# Substitutions in an antibody Fv directed at TsaB

The site on TsaB (tRNA threonylcarbamoyltransferase complex dimerization subunit type 1) from a Candidatus Saccharibacteria bacterium posed a mixed chemical problem. Aliphatic side chains and a tyrosine lay among charged residues and exposed backbone, so a binder had to cover nonpolar surface while satisfying the polar groups beside it. All structures were computed, and all effects came from comparing predicted interfaces rather than from measurement.

Target sequence: MNILAIRTDKPEAELYAYKDKVELGQLKWQAHLKLSGTIHQKIEEILNKSSISLSELGGIVVFEGPGSFTGLRIGITVANALAYAQAIPVVACAGDDWLNEGIDRLASGNNDKIAKPEYGAPPHITQPRK

Starting Fv: VH: QVQLVQSGAEVKKPGSSVKVSCKASGYTSTNYSIWWVRQAPGQGLEYLGYILPYWGNTNYNEKFKGRVTITADKSTSTAYMELSSLRSEDTAVYYCARRDVPTANSPPRMVWGQGTMVTVSS VL: DVVMTQSPLSLPVTLGQPASISCRSSQSFEELKLYSVVNWFQQRPGQSPRRLIYKNSNRDSGVPDRFSGSGSGTDFTLKISRVEAEDVGVYYCMQISPFLSTFGQGTKLEIK

Here is the predicted structure of the unmutated complex.
Amino acid sequence: MNILAIRTDKPEAELYAYKDKVELGQLKWQAHLKLSGTIHQKIEEILNKSSISLSELGGIVVFEGPGSFTGLRIGITVANALAYAQAIPVVACAGDDWLNEGIDRLASGNNDKIAKPEYGAPPHITQPRK
Amino acid sequence: QVQLVQSGAEVKKPGSSVKVSCKASGYTSTNYSIWWVRQAPGQGLEYLGYILPYWGNTNYNEKFKGRVTITADKSTSTAYMELSSLRSEDTAVYYCARRDVPTANSPPRMVWGQGTMVTVSS
Amino acid sequence: DVVMTQSPLSLPVTLGQPASISCRSSQSFEELKLYSVVNWFQQRPGQSPRRLIYKNSNRDSGVPDRFSGSGSGTDFTLKISRVEAEDVGVYYCMQISPFLSTFGQGTKLEIK
């Protein structure tokens, strides 16, 4: 299973790509005040870097906190929007072991704690980013 | 095996409202959406919106701006679509569909109701 | 505000021959490509729709392997490698996202 992991609790945003338990890549950037305008391109970048086509994505892990309210909300909204479009599971996890816990939940098919859906337009579709 | 059974055909006057029900039988999952789609006689499919019954979140086609309301009752496994201020061009077959999210243990699945004919005439 | 344009709208095909239906999105895929996919649906005469293809190219359960979906960007294609009598009906592409979902006009496939 190809997995995208999203963490946006701090000004430095983090993306990870996994195949099962094997890390294929990671991407971190200073997203301060620019998270909604940069995250979509960064997701494309890590998938390309990891040789994962969007259609091959099998699940999403999203960090649910604690952290920046605005940053977490953007990350969770993006994770939920992507999961809906791609028809794949999304799991929300917290704590120091959030990524391993999320990967294990996706692998077992256990998504009794799915991410709370907060759908809006994707930020770069509805925002006049110029 | 999931089946969707919709309420029966309705004849309505212009300006009134219609509420169509869609009852799931078989099994219950928490990770799915219910779509509403209509088809006027001899015409193509038109998307109305969706609901995520577990959370209650909805999304609507802006063409129907304020006329469509989609709800769900988890206790009865039933979703509802209400269309208000009916016009003759709202005459159509109304379908519900259930879109399941795949897991490690289950394939993707999409199941359609039988359709409900709604006729709007004076 | 996305429009999905299918071509052709009417498709007469000889039994046993291939068929191809195209679908084009009106909106730039730079804003849509992560959050938007194309599905393909079949509606046989007098029946409810049936999903054939999801996520641009994945066949749904129970769909024969003569059906294939492809495409990216704004251009998507449904192919039938060998048309059979049971394939008569109307085929719809649909752009799907959590924000906006839109059907194409439909393509009527007939055996000539």

Numbering is sequential along each chain. Binder residues are marked VH or VL, and unmarked residues belong to the target. Each round was built on and compared with the baseline, the best design up to that point.

## Round 1: VH Y50D, L52W

Together, these substitutions appeared to leave predicted affinity far lower. VH Y50 had packed against Y84, and VH L52 against P117 and Y119. The variant could not be placed reliably, but replacing a ring with a charge or enlarging the leucine may have spoiled this packing.

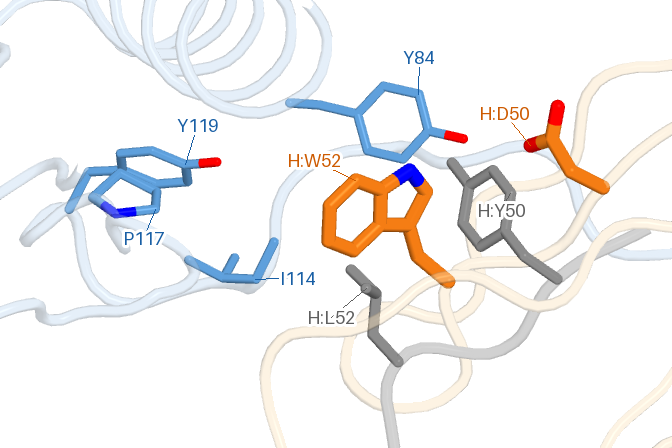
VH L52W and Y50D with Y84, I114, P117 and Y119, showing old side chains in gray, new ones in orange and target residues in blue. Each close-up shows one of several predicted models, with close polar atoms joined by dashes; some don't hold up in repeat predictions, and the text doesn't count them.

## Round 2: VL L34G, S36T, K55M, I96R

This variant's predicted engagement faded sharply, and no dependable pose emerged. Glycine removed the VL L34 side chain that had covered H40, I43, E44 and L54, while methionine could not reproduce the hydrogen bond from VL K55 to the S55 backbone. VL S36 and VL I96 had only grazed the target.

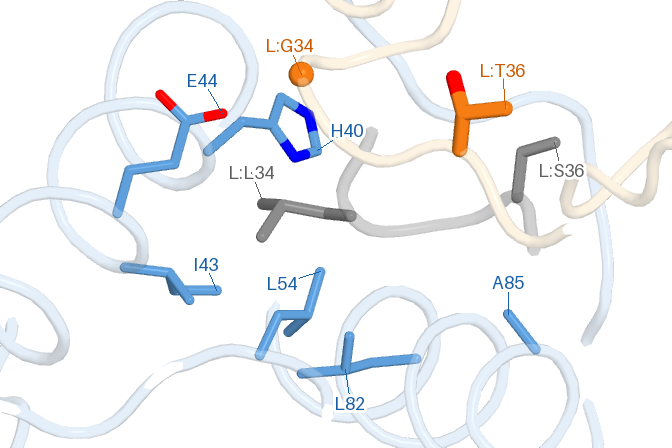
VL L34G and S36T on the earlier pose, with H40, I43, E44, L54, L82 and A85.

## Round 3: VL N56E

For VL N56E, the prediction was enhanced binding, and it entered the baseline. Neither side chain at this CDR-L2 position made steady target contact. Elsewhere, VH L52 gained packing against Y84, VH P102 loosened from A87, and VL L34 lost its backbone hydrogen bond to Q86. These changes did not clearly explain the gain.

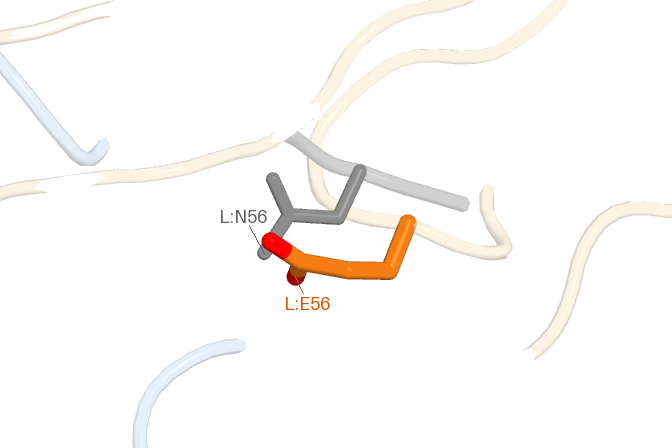
VL N56E, with no target residue near enough to draw.

## Round 4: VH T58V, R99G, T103V; VL S97R

The computed result was much poorer binding, without a trustworthy pose. VH R99 in CDR-H3 had lain against Y84 and hydrogen-bonded to its backbone. Its removal was the likeliest cause, since the other three positions had little or no contact.

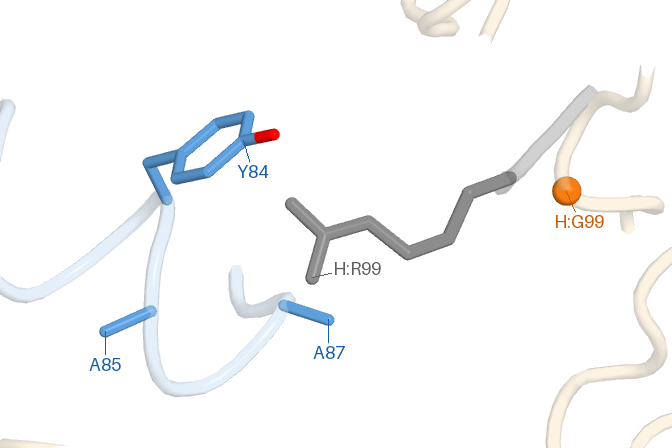
VH R99G on the earlier pose, with Y84, A85 and A87.

## Round 5: VH N57L, V101M; VL Y35F, P98E

With these substitutions, predicted binding deteriorated. VL Y35F removed the hydroxyl bonded to H40, and VL P98E placed a carboxylate against A81 and Y84. In the shifted pose, VH M101 traded I88 and P89 for Y84, and VL L34 lost H40, I43 and E44. VH position 57 still lacked steady contact.

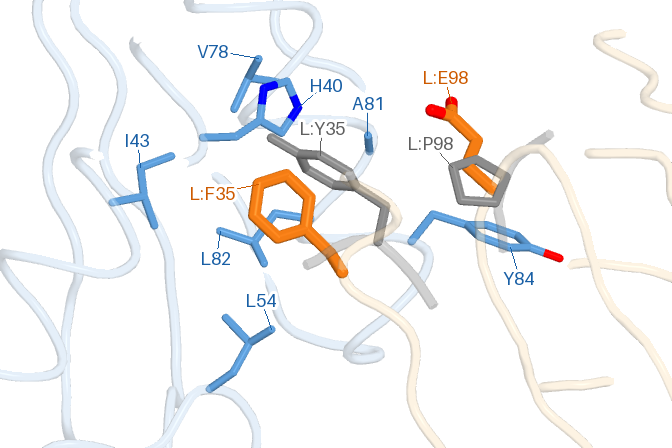
VL Y35F and P98E with H40, I43, L54, V78, A81, L82 and Y84.

## Round 6: VH Y54R, R99K

The pair seemed to leave modelled affinity much lower, and the complex could not be placed with confidence. VH Y54 had lacked a steady partner, which pointed toward VH R99K. Lysine keeps the charge but lacks arginine's flat, multiply hydrogen-bonding guanidinium, which may have suited the Y84 backbone.

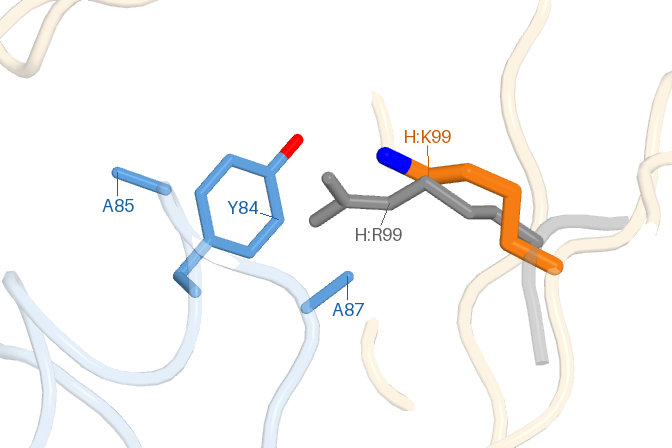
VH R99K on the earlier pose, with Y84, A85 and A87.

## Round 7: VH W35S, Y54S, W55S, P102G

This variant's predicted engagement intensified, and all four substitutions were carried forward. The pose shifted, and VH G102 formed a backbone-to-backbone hydrogen bond with A87, plausibly because glycine offers the flexibility and amide hydrogen that proline lacks. VH W35S gave up a hydrogen bond to Y84, VH S54 brushed K113, and VH position 55 remained without steady contact.

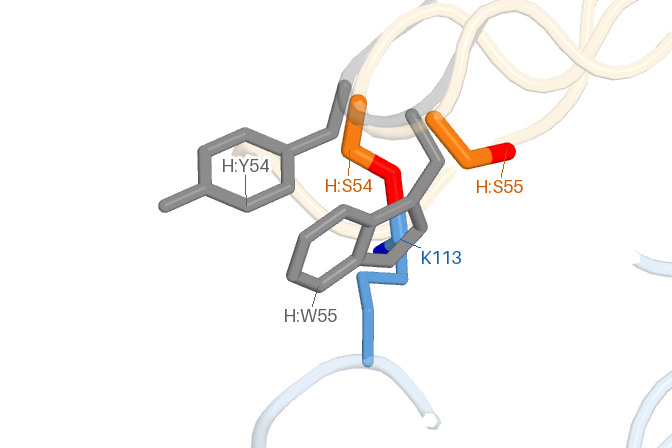
VH W55S and Y54S near K113, with the old binder laid onto the new pose.

## Round 8: VH R99Q; VL Y35F, S97L, P98F

Here the prediction was greatly reduced binding. VH R99Q lost hydrogen bonds to the Y84 and A85 backbone, and VL Y35F lost the one to H40. As the pose moved, VL P98F exchanged Y84 for I125, and VL S97L lost a faint Y84 contact. Weakened polar anchoring in both chains was a plausible cause.

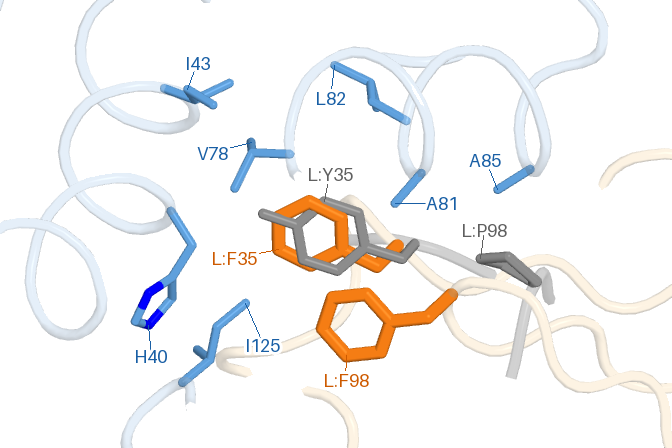
VL Y35F and P98F with H40, I43, V78, A81, L82, A85 and I125.

## Round 9: VH S35M, R99K, G102A; VL V37M

The net result was far poorer predicted binding. Despite a shifted pose, VH A102 kept the A87 backbone bond and VL M37 still covered A85, while VH M35 had no steady contact. VH K99 only grazed Y84, again suggesting that charge alone could not replace arginine's hydrogen bonds.

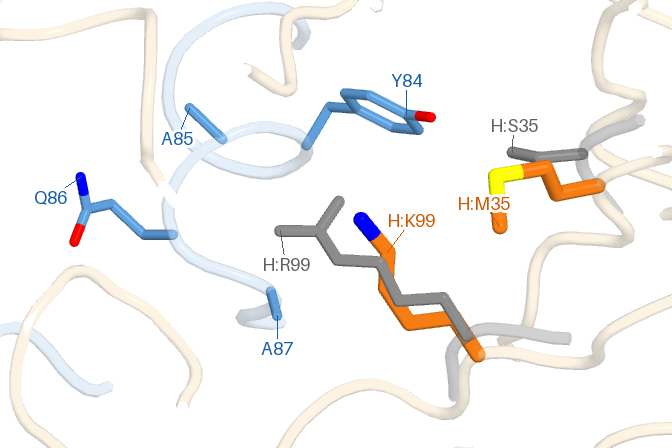
VH R99K and S35M with Y84, A85, Q86 and A87.

## Round 10: VH S55P

For VH S55P, predicted binding persisted essentially unchanged, and serine was retained. Proline skimmed K113 and I114 where serine had no steady partner, consistent with a tolerant, peripheral position in CDR-H2.

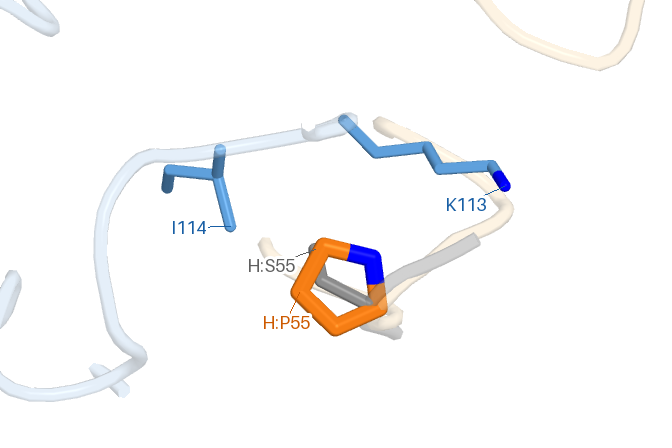
VH S55P with K113 and I114.

## Round 11: VL V37H

VL V37H appeared to lower computed affinity. Histidine kept valine's contact with A85 and added packing and a hydrogen bond to Q86. However, the pose shifted, and although contacts formed elsewhere, VL Y35 lost V78, VL E31 lost H40 and VH P108 lost A87. The larger ring may have cost more in fit than its bond repaid.

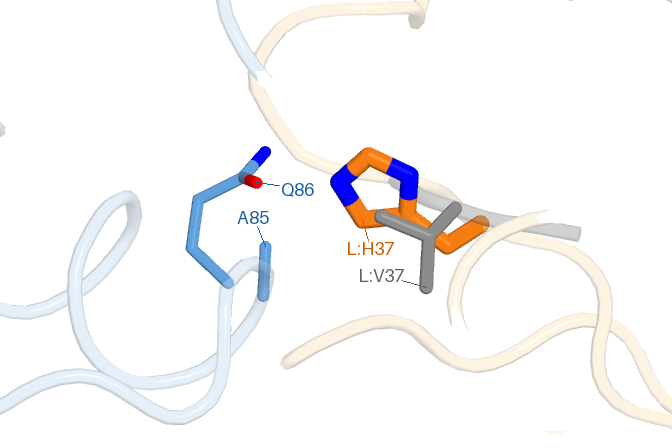
VL V37H with A85 and Q86.

## Round 12: VH N57I

The VH N57I variant's modelled engagement remained about steady, so the baseline stood. Both side chains rested on P117, and added hydrophobicity brought no evident benefit. VH R99 exchanged its A85 backbone bond for packing against Y84 and A87.

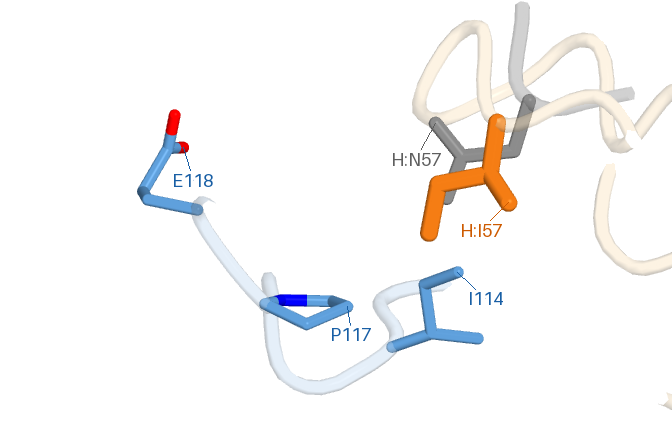
VH N57I with I114, P117 and E118.

## Round 13: VH Y50H, N57L; VL L34N, S97Y

This set was predicted to reduce binding severely. VL L34 had nestled against H40, I43, L54 and L82, whereas asparagine, probably too polar for that patch, scarcely reached H40. The Fv adopted a different pose, with VH H50 still on Y84, VH L57 on K113 instead of P117, and VL Y97 on T77.

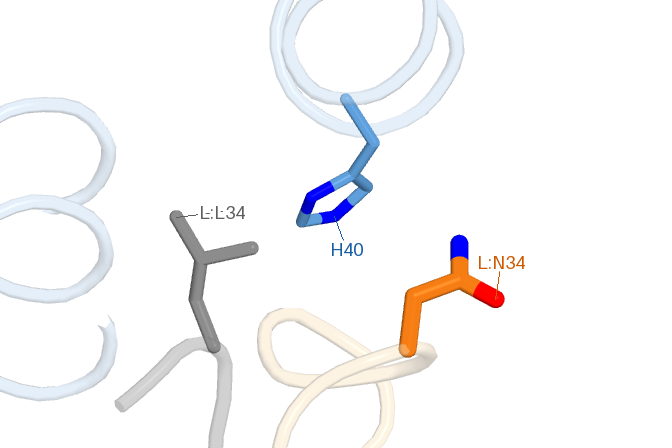
VL L34N near H40, with the old binder laid onto the new pose.

## Round 14: VH S35W, S54Y

The outcome of these two reversions was improved predicted binding, and both joined the baseline. VH W35 regained its hydrogen bond to Y84, and VH Y54 packed against I114, contacts that serine was presumably too short to make. VH A104 also reached A107, while VH N105 and VL K55 bonded to the backbones of S108 and S55, respectively. The gain in round 7 thus probably came from VH W55S, VH P102G or both.

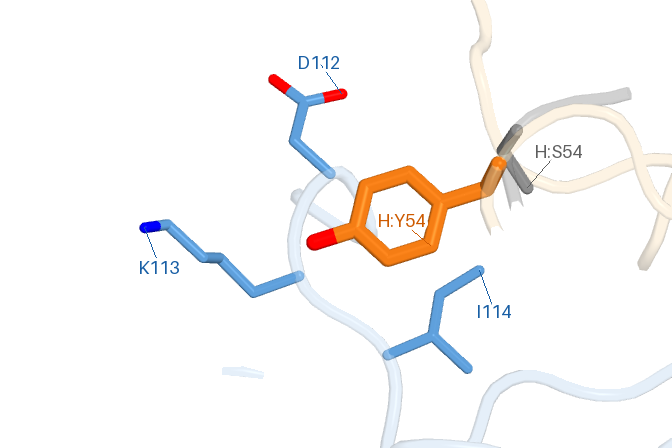
VH S54Y with D112, K113 and I114.

## Round 15: VH P108K

With VH P108K, modelled binding deteriorated markedly. Proline had only grazed A87, and lysine merely brushed Q86, A87 and I88 in a shifted pose. The contacts did not explain so large a loss, although proline may have held CDR-H3 in shape.

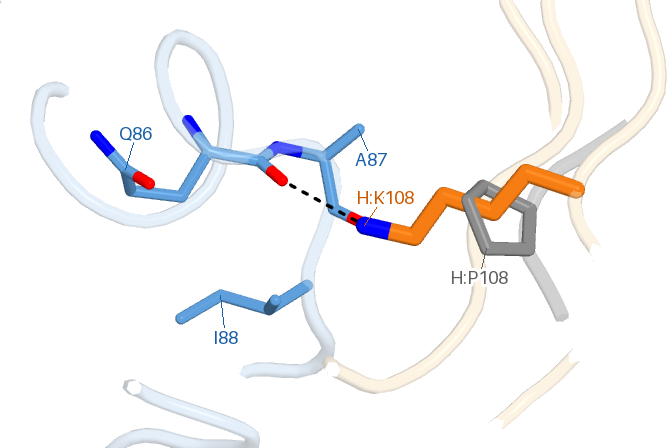
VH P108K with Q86, A87 and I88.

## Round 16: VH N31S, R99L; VL F29I, P98W

These substitutions seemed to leave predicted affinity far lower, with no reliable pose. Leucine could not supply the side-chain hydrogen bonds of VH R99, and tryptophan may have crowded the space that VL P98 filled beside A81 and Y84. VH N31 had contacted I114, whereas VL F29 had no steady partner.

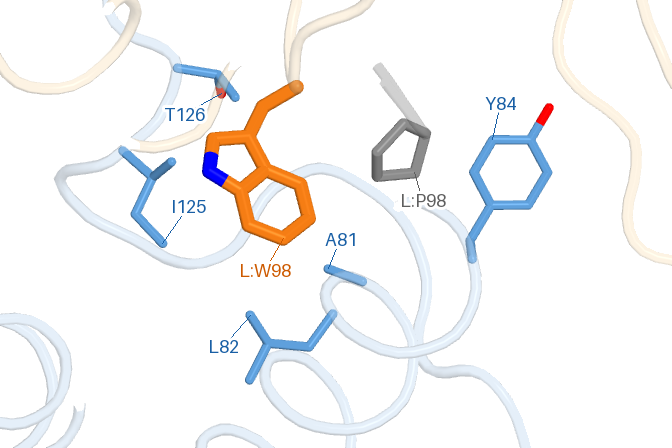
VL P98W on the earlier pose, with A81, L82, Y84, I125 and T126.

## Round 17: VH R99Q; VL F29L, Y35F, P98G

This variant's computed engagement faded greatly. VH Q99 bonded to the backbone of Y84 but not A85, VL F35 lost the H40 hydrogen bond, and VL G98 surrendered most of proline's packing. VL position 29 stayed without steady contact. In the shifted pose, VH W35 also lost its Y84 hydrogen bond, so several losses probably combined.

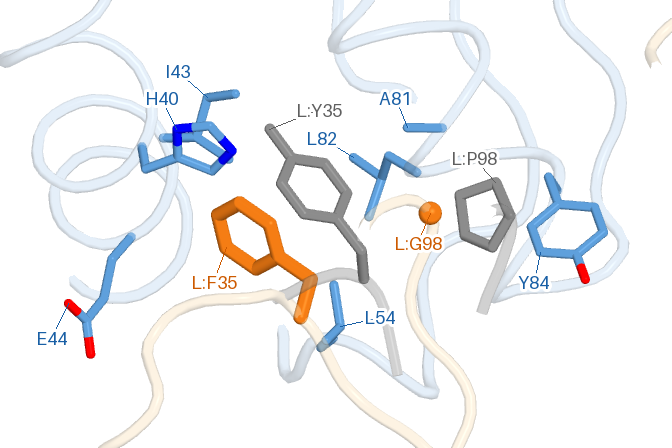
VL Y35F and P98G with H40, I43, E44, L54, A81, L82 and Y84.

## Final design: VH W55S, P102G; VL N56E

The round 14 design ranked highest, with predicted binding far better than that of the starting Fv.

Final Fv: VH: QVQLVQSGAEVKKPGSSVKVSCKASGYTSTNYSIWWVRQAPGQGLEYLGYILPYSGNTNYNEKFKGRVTITADKSTSTAYMELSSLRSEDTAVYYCARRDVGTANSPPRMVWGQGTMVTVSS VL: DVVMTQSPLSLPVTLGQPASISCRSSQSFEELKLYSVVNWFQQRPGQSPRRLIYKESNRDSGVPDRFSGSGSGTDFTLKISRVEAEDVGVYYCMQISPFLSTFGQGTKLEIK

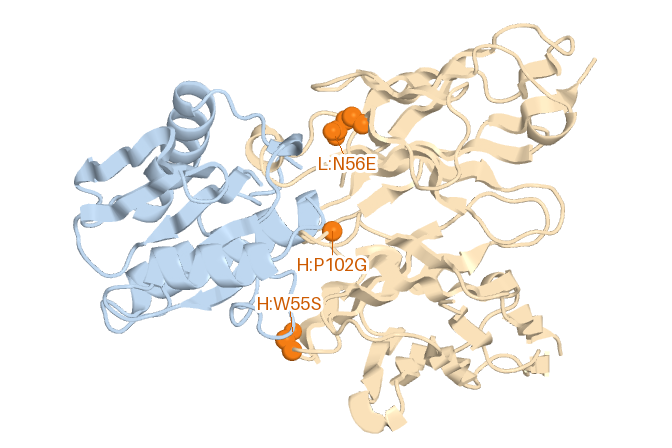
The final complex, with the target in pale blue, the binder in pale orange and side chains that differ from the start as orange spheres.

The predictions favored a binder that surrounded Y84 and satisfied the neighboring backbone. VH W35 donated a hydrogen bond to Y84, while VH Y50, VH L52 and the compact VL P98 packed around it. Arginine at VH 99 engaged the Y84 and A85 backbone, and glycine at VH 102 paired with A87. On the patch around H40 and L82, the preferred designs kept an aliphatic VL L34 and a hydrogen-bonding VL Y35, with a small VL V37 over A85. They also kept VH Y54 against I114, and VH P108 and VL E56 despite little or no direct contact.

The predictions disfavored histidine at VL 37 and lysine at VH 108, each tested alone. Every variant that replaced VH Y50, VH R99, VL L34, VL Y35 or VL P98 also ranked lower, although always alongside other substitutions, so their individual importance remained an inference. VH positions 55 and 57 appeared to offer the most room for variation.